Researcher: What does the binder sit on?

Modeller: Mostly a greasy patch. Target helices supply Phe135, Leu156, Ala157, Ala158, Leu160, Ile161, Pro162, Val164, Met165 and Ala167. Around them lie loop residues: Ile35 to Ser38, Asp66, Pro68, Lys168, Phe175, Pro177 and His178. The target is a putative cupin domain-containing protein from leotiomyceta, possibly one domain of it.

Researcher: Here are the two chains, the second being a 94-residue minibinder.

Target sequence: MGSAENQREVPRLEQPPTTGGSYVIPQLEGEVISIPGSKSVFRILTSAVQTDDTISVFSSGGALADAPGFHHHNEAHDVFIVTKGFVKLWNGDKCKIMGPGDFAYVPPGIIHNPQLLGPSTETFGLITPASWIDFFRHVSEPYGGIHYPESDDRNLAALLIPKVMAAKGRFDVHFHPHHVGAPVSEWDADDETLPDGCSPYYLRANKGPRWLLGGVLGALLLMLLL

Starting binder sequence: SLFFYVLFLLFASDEDGMTKEDVLFVVKKVLENPKELDSVLDLLRETKKLGYIQSADFLALIRILEYIKENNANPSEEELEKMYEKYFKEEEKK

Here is the predicted structure of the unmutated complex.
Amino acid sequence: MGSAENQREVPRLEQPPTTGGSYVIPQLEGEVISIPGSKSVFRILTSAVQTDDTISVFSSGGALADAPGFHHHNEAHDVFIVTKGFVKLWNGDKCKIMGPGDFAYVPPGIIHNPQLLGPSTETFGLITPASWIDFFRHVSEPYGGIHYPESDDRNLAALLIPKVMAAKGRFDVHFHPHHVGAPVSEWDADDETLPDGCSPYYLRANKGPRWLLGGVLGALLLMLLL
Amino acid sequence: SLFFYVLFLLFASDEDGMTKEDVLFVVKKVLENPKELDSVLDLLRETKKLGYIQSADFLALIRILEYIKENNANPSEEELEKMYEKYFKEEEKK
Repeated sequence: MGSAENQREVPRLEQPPTTGGSYVIPQLEGEVISIPGSKSVFRILTSAVQTDDTISVFSSGGALADAPGFHHHNEAHDVFIVTKGFVKLWNGDKCKIMGPGDFAYVPPGIIHNPQLLGPSTETFGLITPASWIDFFRHVSEPYGGIHYPESDDRNLAALLIPKVMAAKGRFDVHFHPHHVGAPVSEWDADDETLPDGCSPYYLRANKGPRWLLGGVLGALLLMLLL
Repeated sequence: SLFFYVLFLLFASDEDGMTKEDVLFVVKKVLENPKELDSVLDLLRETKKLGYIQSADFLALIRILEYIKENNANPSEEELEKMYEKYFKEEEKK
């Protein structure tokens, strides 16, 4: 029974709705914000309002940007997924370079620090419980630029000090300014997928009997061009 | 940048403000990145002006960075310790 009432479309929204329900946010849309003077954007895709305080999801993008600093969460779990470019992630006692498709989990209590690498990086962050994402709302302002943020000639101290001081003690974000991060280690098994420009998405674009047709044909074409 | 590093260190500090360890750590970072001295000092001065932190440690940090800027100084670790103790005691008396 594929009745009309069972074929309801999911709305495509530029920002998360203020009421419940299912929706799709187009790529690079959402509640788009940026911390004054930072070189990254955050796009909130869902938060406590939509999820009854259970989960928040954001995307973050930038060129080479400053890492936010070593911190941990007492209750929150963080998930990071890279979709484009690279993230240098300190996660506990390790430091890894994450590329497209890579996944990281940070449990409560673990000191971590993500740094977006240039020239263009896009990532998702997932947070549970949902609420500490409001730290980003508190310290940021709406961002409407078509390019990643670069320079900011305003008096950043005057803009940010009142916001940051008002935020003390309100969010599950606990900085460790004296923490010394581990040096970058090799990805497990000496990962050859470190960036040469090839994306796993390209290799998985074709479905069907690709082991017979796509893979063999691709190899033959490369050999003919050599 | 060192600006955002110090900003979030101020966020992390208790109501009493910075510790000696915080002070010496920030100075060492500035000496390693001298181009960022002005932005860090502006941040600290704005924090002081607005009255958010007034501890002797915090005020000593400002005075150390002012000294480094005014004299184009590159003090050793031992000199930093002496400078900290001097300025901390002077600020504590107030």

Modeller: The binder's helix 1 does much of the covering, with Phe3, Phe4, Leu7, Phe8 and Phe11 against the greasy patch. Helix 2 reaches His178 through Glu21, Asp22 and Phe25, and helix 3 adds Leu43, Glu46 and Leu50. Both the structures and the effects on binding are computed, and no experiment has tested them.

Researcher: Start on helix 3, with E46K. What does that substitution do?

Modeller: The mutant comes out far behind in the prediction, so the starting design remains the best design so far. Glu46 lies against the target's Ala157 and Ala158. Lys46 gives up both contacts for a hydrogen bond to Asn155, and the binder's Leu50 loses Pro162. The swap reverses the side chain's charge, and the new polar bond apparently doesn't repay the lost packing.

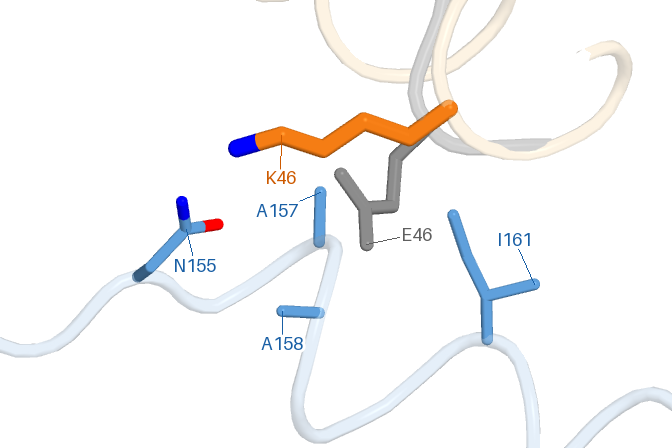
Close-up of E46K with the old side chain in gray, the new one in orange and the target's Asn155, Ala157, Ala158 and Ile161 in blue. Here and below, any dashes link polar atoms that lie close in one sampled model; the text counts only contacts that most of the models share.

Researcher: Next door on the same helix is Thr47. What about T47M?

Modeller: The prediction puts it level with the best design so far, which stays unchanged. Thr47 only grazes the target's Ile161, whereas Met47 rests on Ile161 and Met165, and the binder's Glu46 also picks up Ile161. Those are suitable greasy contacts for a longer, nonpolar side chain, yet the modelled interaction gets no stronger. The contacts don't explain why.

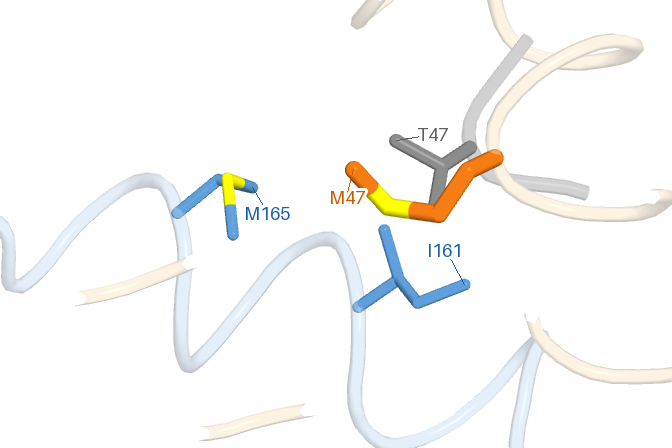
Close-up of T47M with the target's Ile161 and Met165.

Researcher: Now helix 1, where Leu10 faces the target's Met165. How does L10V fare?

Modeller: This mutant comes out behind in the prediction, and the best design so far is kept. Leu10 packs against Met165 while its backbone hydrogen-bonds to Lys168. Val10 keeps the backbone bond but loses Met165. Valine is just as greasy but smaller, so the likely cost is lost packing.

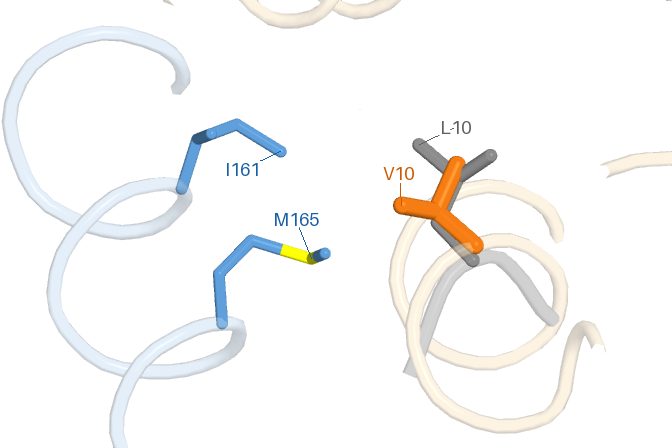
Close-up of L10V with the target's Ile161 and Met165.

Researcher: Back to position 46, this time with arginine: E46R.

Modeller: Far behind again in the prediction, and not carried forward. Glu46 has its place beside Ala157 and Ala158, but the model can't place Arg46 reliably, so there are no new contacts to read. As with lysine, a positive charge replaces a negative one, which may be part of the trouble.

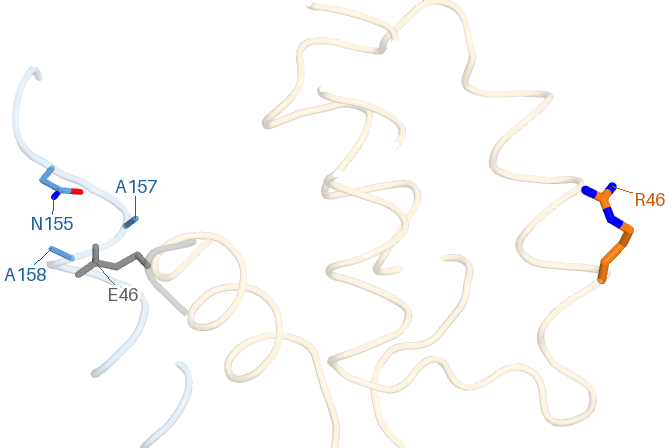
Close-up of E46R, laid onto the earlier design's pose, with the target's Asn155, Ala157 and Ala158.

Researcher: Asp42 is at the rim of helix 3. Does D42R change anything?

Modeller: Hardly: the modelled interaction is about as strong as before, and the best design so far stands. Asp42 just grazes the target's Ala157, and so does Arg42. Even a full reversal of charge seems to matter little where the side chain has no real partner.

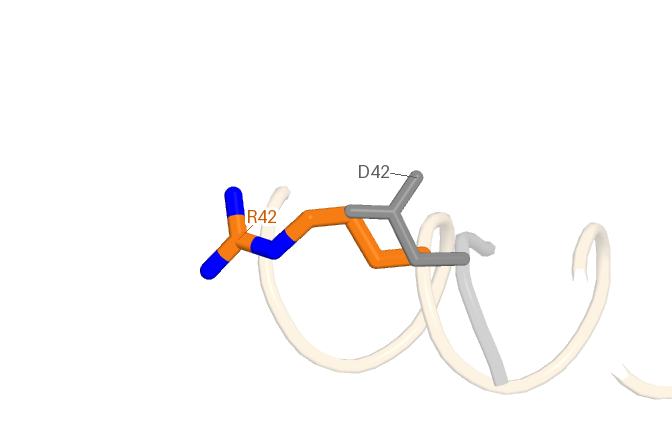
Close-up of D42R, where no target residue is close enough to be drawn.

Researcher: Then a double mutant on helix 1: F3R with F4R.

Modeller: The modelled interaction gets much weaker, and neither substitution is kept. Phe3 covers the target's Leu156, Ala157 and Leu160, while Phe4 covers Ile35, Gly37, Ser38 and Leu160. With two arginines there, the model gives no trustworthy placement for either side chain. Charged groups are probably a poor trade for aromatic rings on so greasy a surface, though the pair can't show which position matters more.

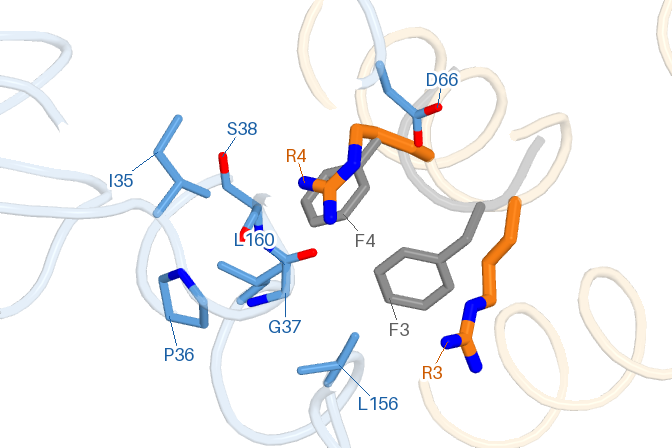
Close-up of F4R and F3R with the target's Ile35, Pro36, Gly37, Ser38, Asp66, Leu156 and Leu160.

Researcher: Position 46 once more, but keeping the negative charge: E46D.

Modeller: It also comes out far behind in the prediction, leaving the best design so far as it was. Asp46 has no reliable modelled placement, so Glu46's contacts with Ala157 and Ala158 have no clear replacement. Charge alone therefore can't account for this position. Aspartate is shorter than glutamate, and the lost length may matter.

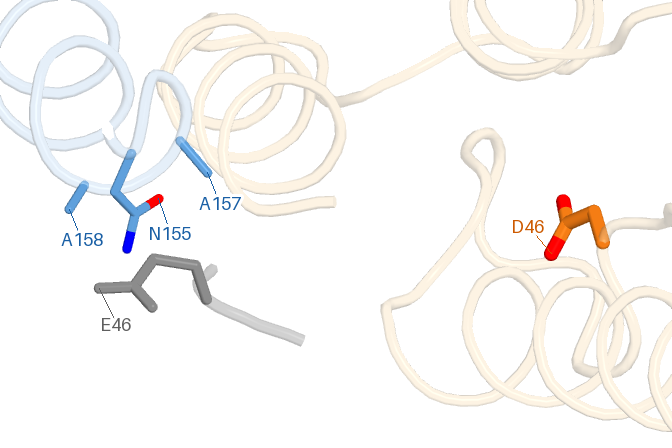
Close-up of E46D, laid onto the earlier design's pose, with the target's Asn155, Ala157 and Ala158.

Researcher: Here is another pair: F11M on helix 1 and E32Q on helix 2.

Modeller: This mutant comes out ahead in the prediction, so both substitutions are carried forward in a new best design so far. Phe11 packs on the target's Phe135, Val164, Ala167, Lys168 and Phe175, with a backbone hydrogen bond to Lys168. Met11 retains all of that except the side-chain packing on Lys168. Position 32 has no steady target contact before or after. Methionine is also nonpolar, so it suits the pocket, but the contacts don't explain the gain, and the two changes were never separated.

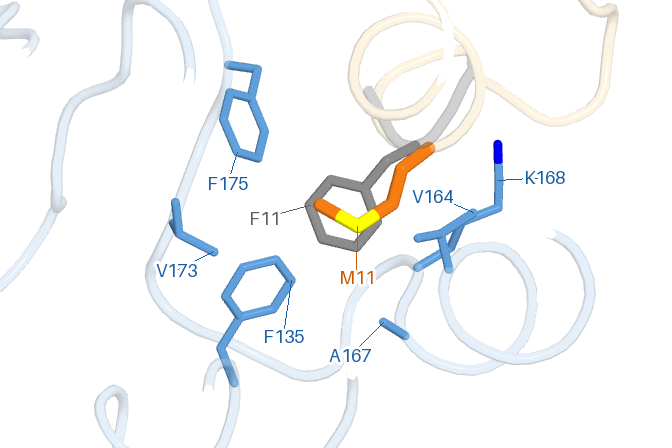
Close-up of F11M with the target's Phe135, Val164, Ala167, Lys168, Val173 and Phe175.

Researcher: With those two in place, what about L50R on helix 3?

Modeller: It comes out ahead in the prediction and becomes the best design so far. Leu50 packs on the target's Ile161 and Pro162, while Arg50 keeps only Pro162. Elsewhere the binder's Phe8 gains Pro68 and Glu46 gains Ile161, though Phe3 loses Ala157. Arginine's long side chain can still lie along a proline, but this mix of gains and losses doesn't clearly account for the improvement.

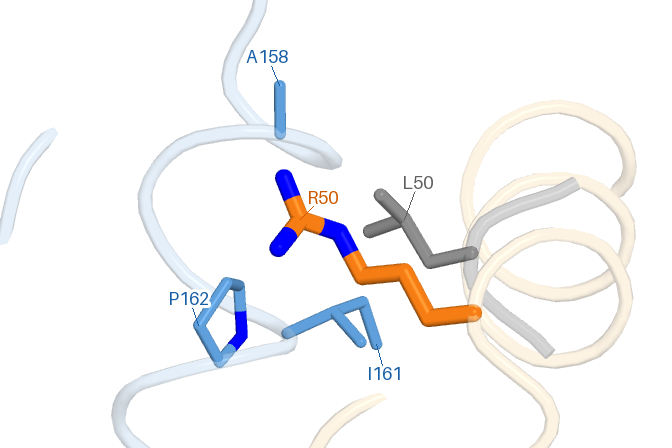
Close-up of L50R with the target's Ala158, Ile161 and Pro162.

Researcher: Does a greasy residue do as well there? The next mutant pairs R50I with L43A.

Modeller: It lands far behind in the prediction, and Arg50 and Leu43 both stay. Ala43 keeps the target's Ile161 but loses Ala157, while Ile50 swaps Pro162 for Met165. Other contacts shift too: Phe8 loses Phe135, Met11 loses Ala167 and Tyr52 loses Ile161, against new contacts at Ala157, Gly69 and Pro177. Trimming leucine to alanine removes greasy surface, a plausible part of the cost, but the pair doesn't divide the blame.

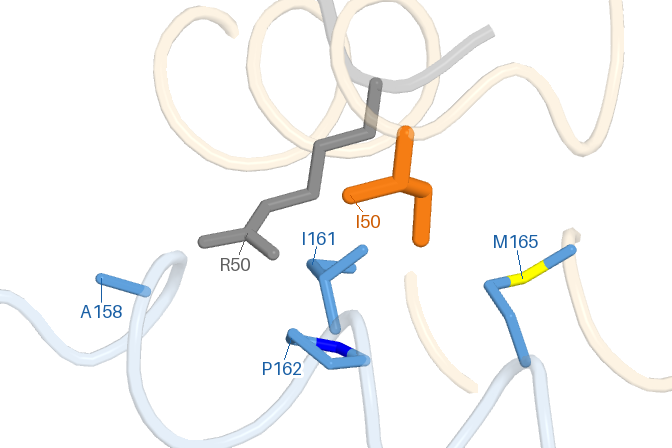
Close-up of R50I with the target's Ala158, Ile161, Pro162 and Met165.

Researcher: On helix 2, Asp22 meets the target's His178. What happens with D22L?

Modeller: Nothing much: the prediction has it level with the best design so far, which is retained. Asp22 both hydrogen-bonds to His178 and packs on it. Leu22 has no such bond but packs on His178 and Pro177, while the binder's Met11 loses Ala167. Greasy contact perhaps makes up for the missing polar one.

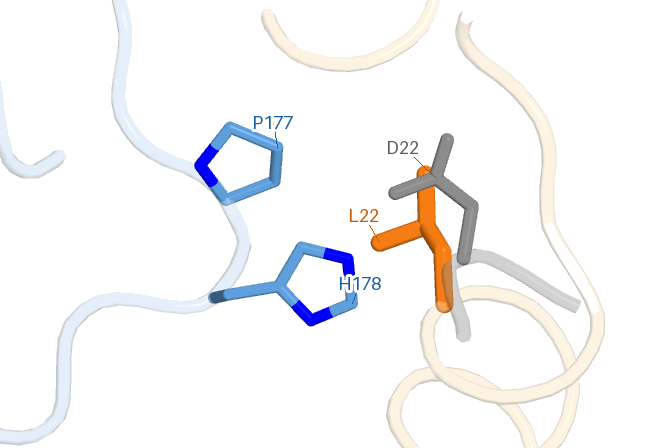
Close-up of D22L with the target's Pro177 and His178.

Researcher: And position 42 again, now with an aromatic: D42Y?

Modeller: This one falls far behind in the prediction and isn't adopted. Unlike Asp42, which only grazes Ala157, Tyr42 packs on Asn155 and Ala157 and hydrogen-bonds to Asn155. Meanwhile the binder's helix 1 changes its contacts: Phe3 loses Leu160 but gains Ala157, Phe4 loses Ile35 and Phe8 loses Pro68. Perhaps the bulky ring gains its local contacts at the expense of better ones on helix 1.

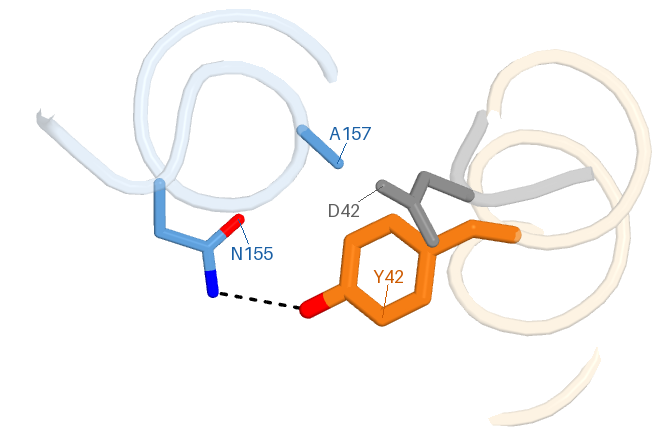
Close-up of D42Y with the target's Asn155 and Ala157.

Researcher: Just past helix 1, Ser13 sits in a loop near the target's Lys168. What does S13L do?

Modeller: It comes out ahead in the prediction, so Leu13 is carried forward and this is now the best design so far. Ser13 only grazes Lys168 in the preceding design, while Leu13 makes a backbone hydrogen bond to it. The binder's Met11 also gains packing on Lys168 but loses Ala167, and Phe8 loses Pro68. Since the new bond comes from the backbone, leucine's own side chain doesn't obviously explain the gain.

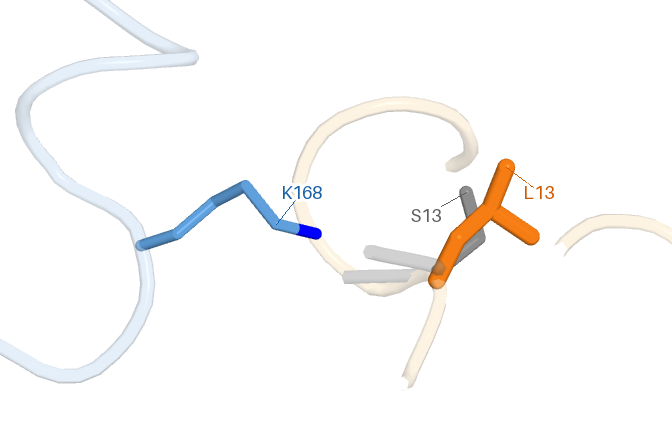
Close-up of S13L with the target's Lys168.

Researcher: Leu7 is in the middle of the helix 1 contacts. How does L7H compare?

Modeller: The modelled interaction gets much weaker, and Leu7 stays. Oddly, the contact list is identical: both Leu7 and His7 pack on the target's Leu160, Ile161 and Val164. The difference may lie in polarity, since histidine puts a polar ring among three greasy neighbours.

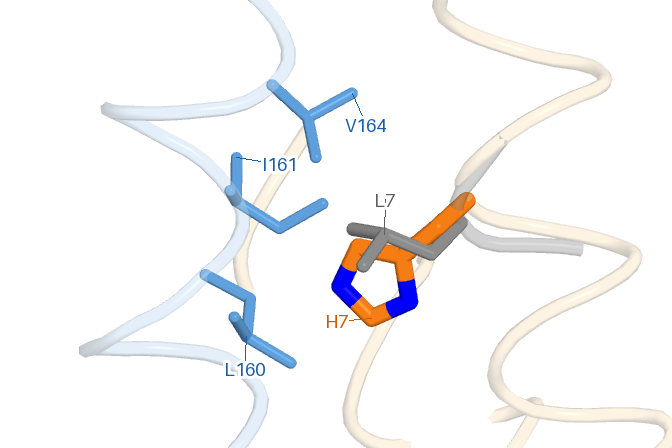
Close-up of L7H with the target's Leu160, Ile161 and Val164.

Researcher: Finally, a greasy alternative at that position, combined with a change at 50: L7M and R50M.

Modeller: Together they come out behind in the prediction, so neither is kept. Met7 holds Leu160 and Val164 but loses Ile161. Met50 keeps Pro162 and adds Ala158. Around them, Phe3 gains Ala157, Leu10 gains a backbone hydrogen bond to Lys168, and Met11 trades Lys168 for Ala167, while Glu46 loses Ile161. The lost Ile161 contacts may contribute, but the pair leaves each substitution's share unknown.

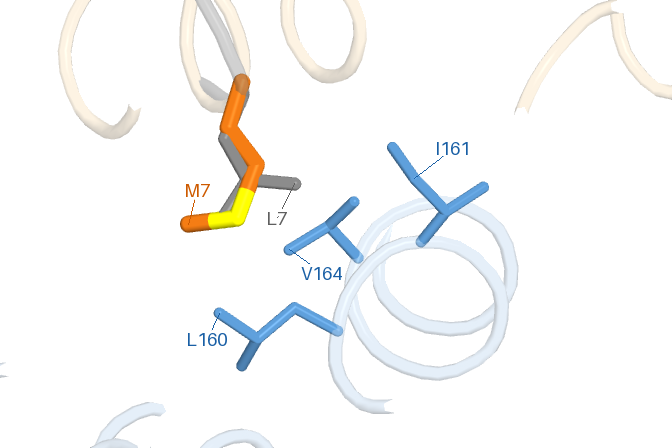
Close-up of L7M with the target's Leu160, Ile161 and Val164.

Researcher: So which design ends up on top?

Modeller: The one with F11M, E32Q, L50R and S13L, which comes out far ahead of the starting design in the prediction.

Final binder sequence: SLFFYVLFLLMALDEDGMTKEDVLFVVKKVLQNPKELDSVLDLLRETKKRGYIQSADFLALIRILEYIKENNANPSEEELEKMYEKYFKEEEKK

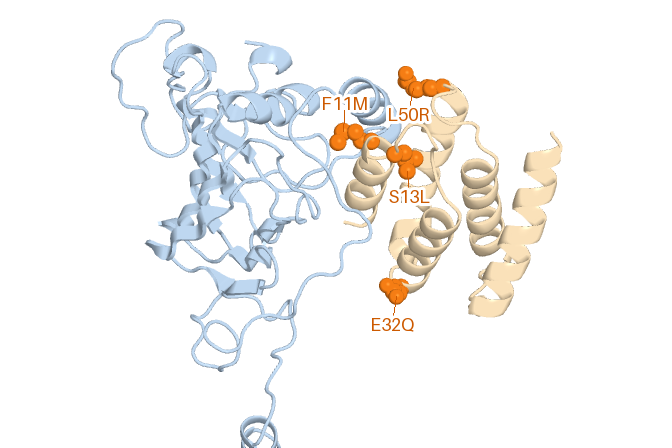
The whole final complex, with the target in pale blue, the binder in pale orange and the side chains that differ from the start as orange spheres.

Researcher: What does this target want from a binder, then?

Modeller: The predictions favor a greasy helix 1. Phe3 and Phe4 cover Leu156, Leu160 and the Ile35 to Ser38 loop, and replacing both with arginine is heavily penalized. Position 7 favors leucine: histidine does much worse, while methionine was tried only alongside another change. Position 11 accepts methionine in place of phenylalanine, though that gain is shared with E32Q.

Researcher: And the rest of the interface?

Modeller: At position 10, leucine beats valine in the starting design, but in the final model Leu10 has no listed contact, so that lesson may depend on context. Leucine is favored over serine at 13, beside Lys168. On helix 3, keep Glu46, since lysine, arginine and aspartate all fall far behind. Arginine at 50 beats leucine directly, while isoleucine and methionine lose only in pairs, so the case against them is less certain. Leu43 looks worth keeping, with the same caution.

Researcher: Where is there freedom, and what should a designer avoid?

Modeller: Positions 22 and 47 tolerate the greasy swaps tried, and 42 tolerates arginine but not tyrosine. Avoid putting charge or polarity into the greasy centre of helix 1, and don't judge a substitution by its new contacts alone: E46K and D42Y each gain a hydrogen bond to Asn155 and still fall far behind in the prediction.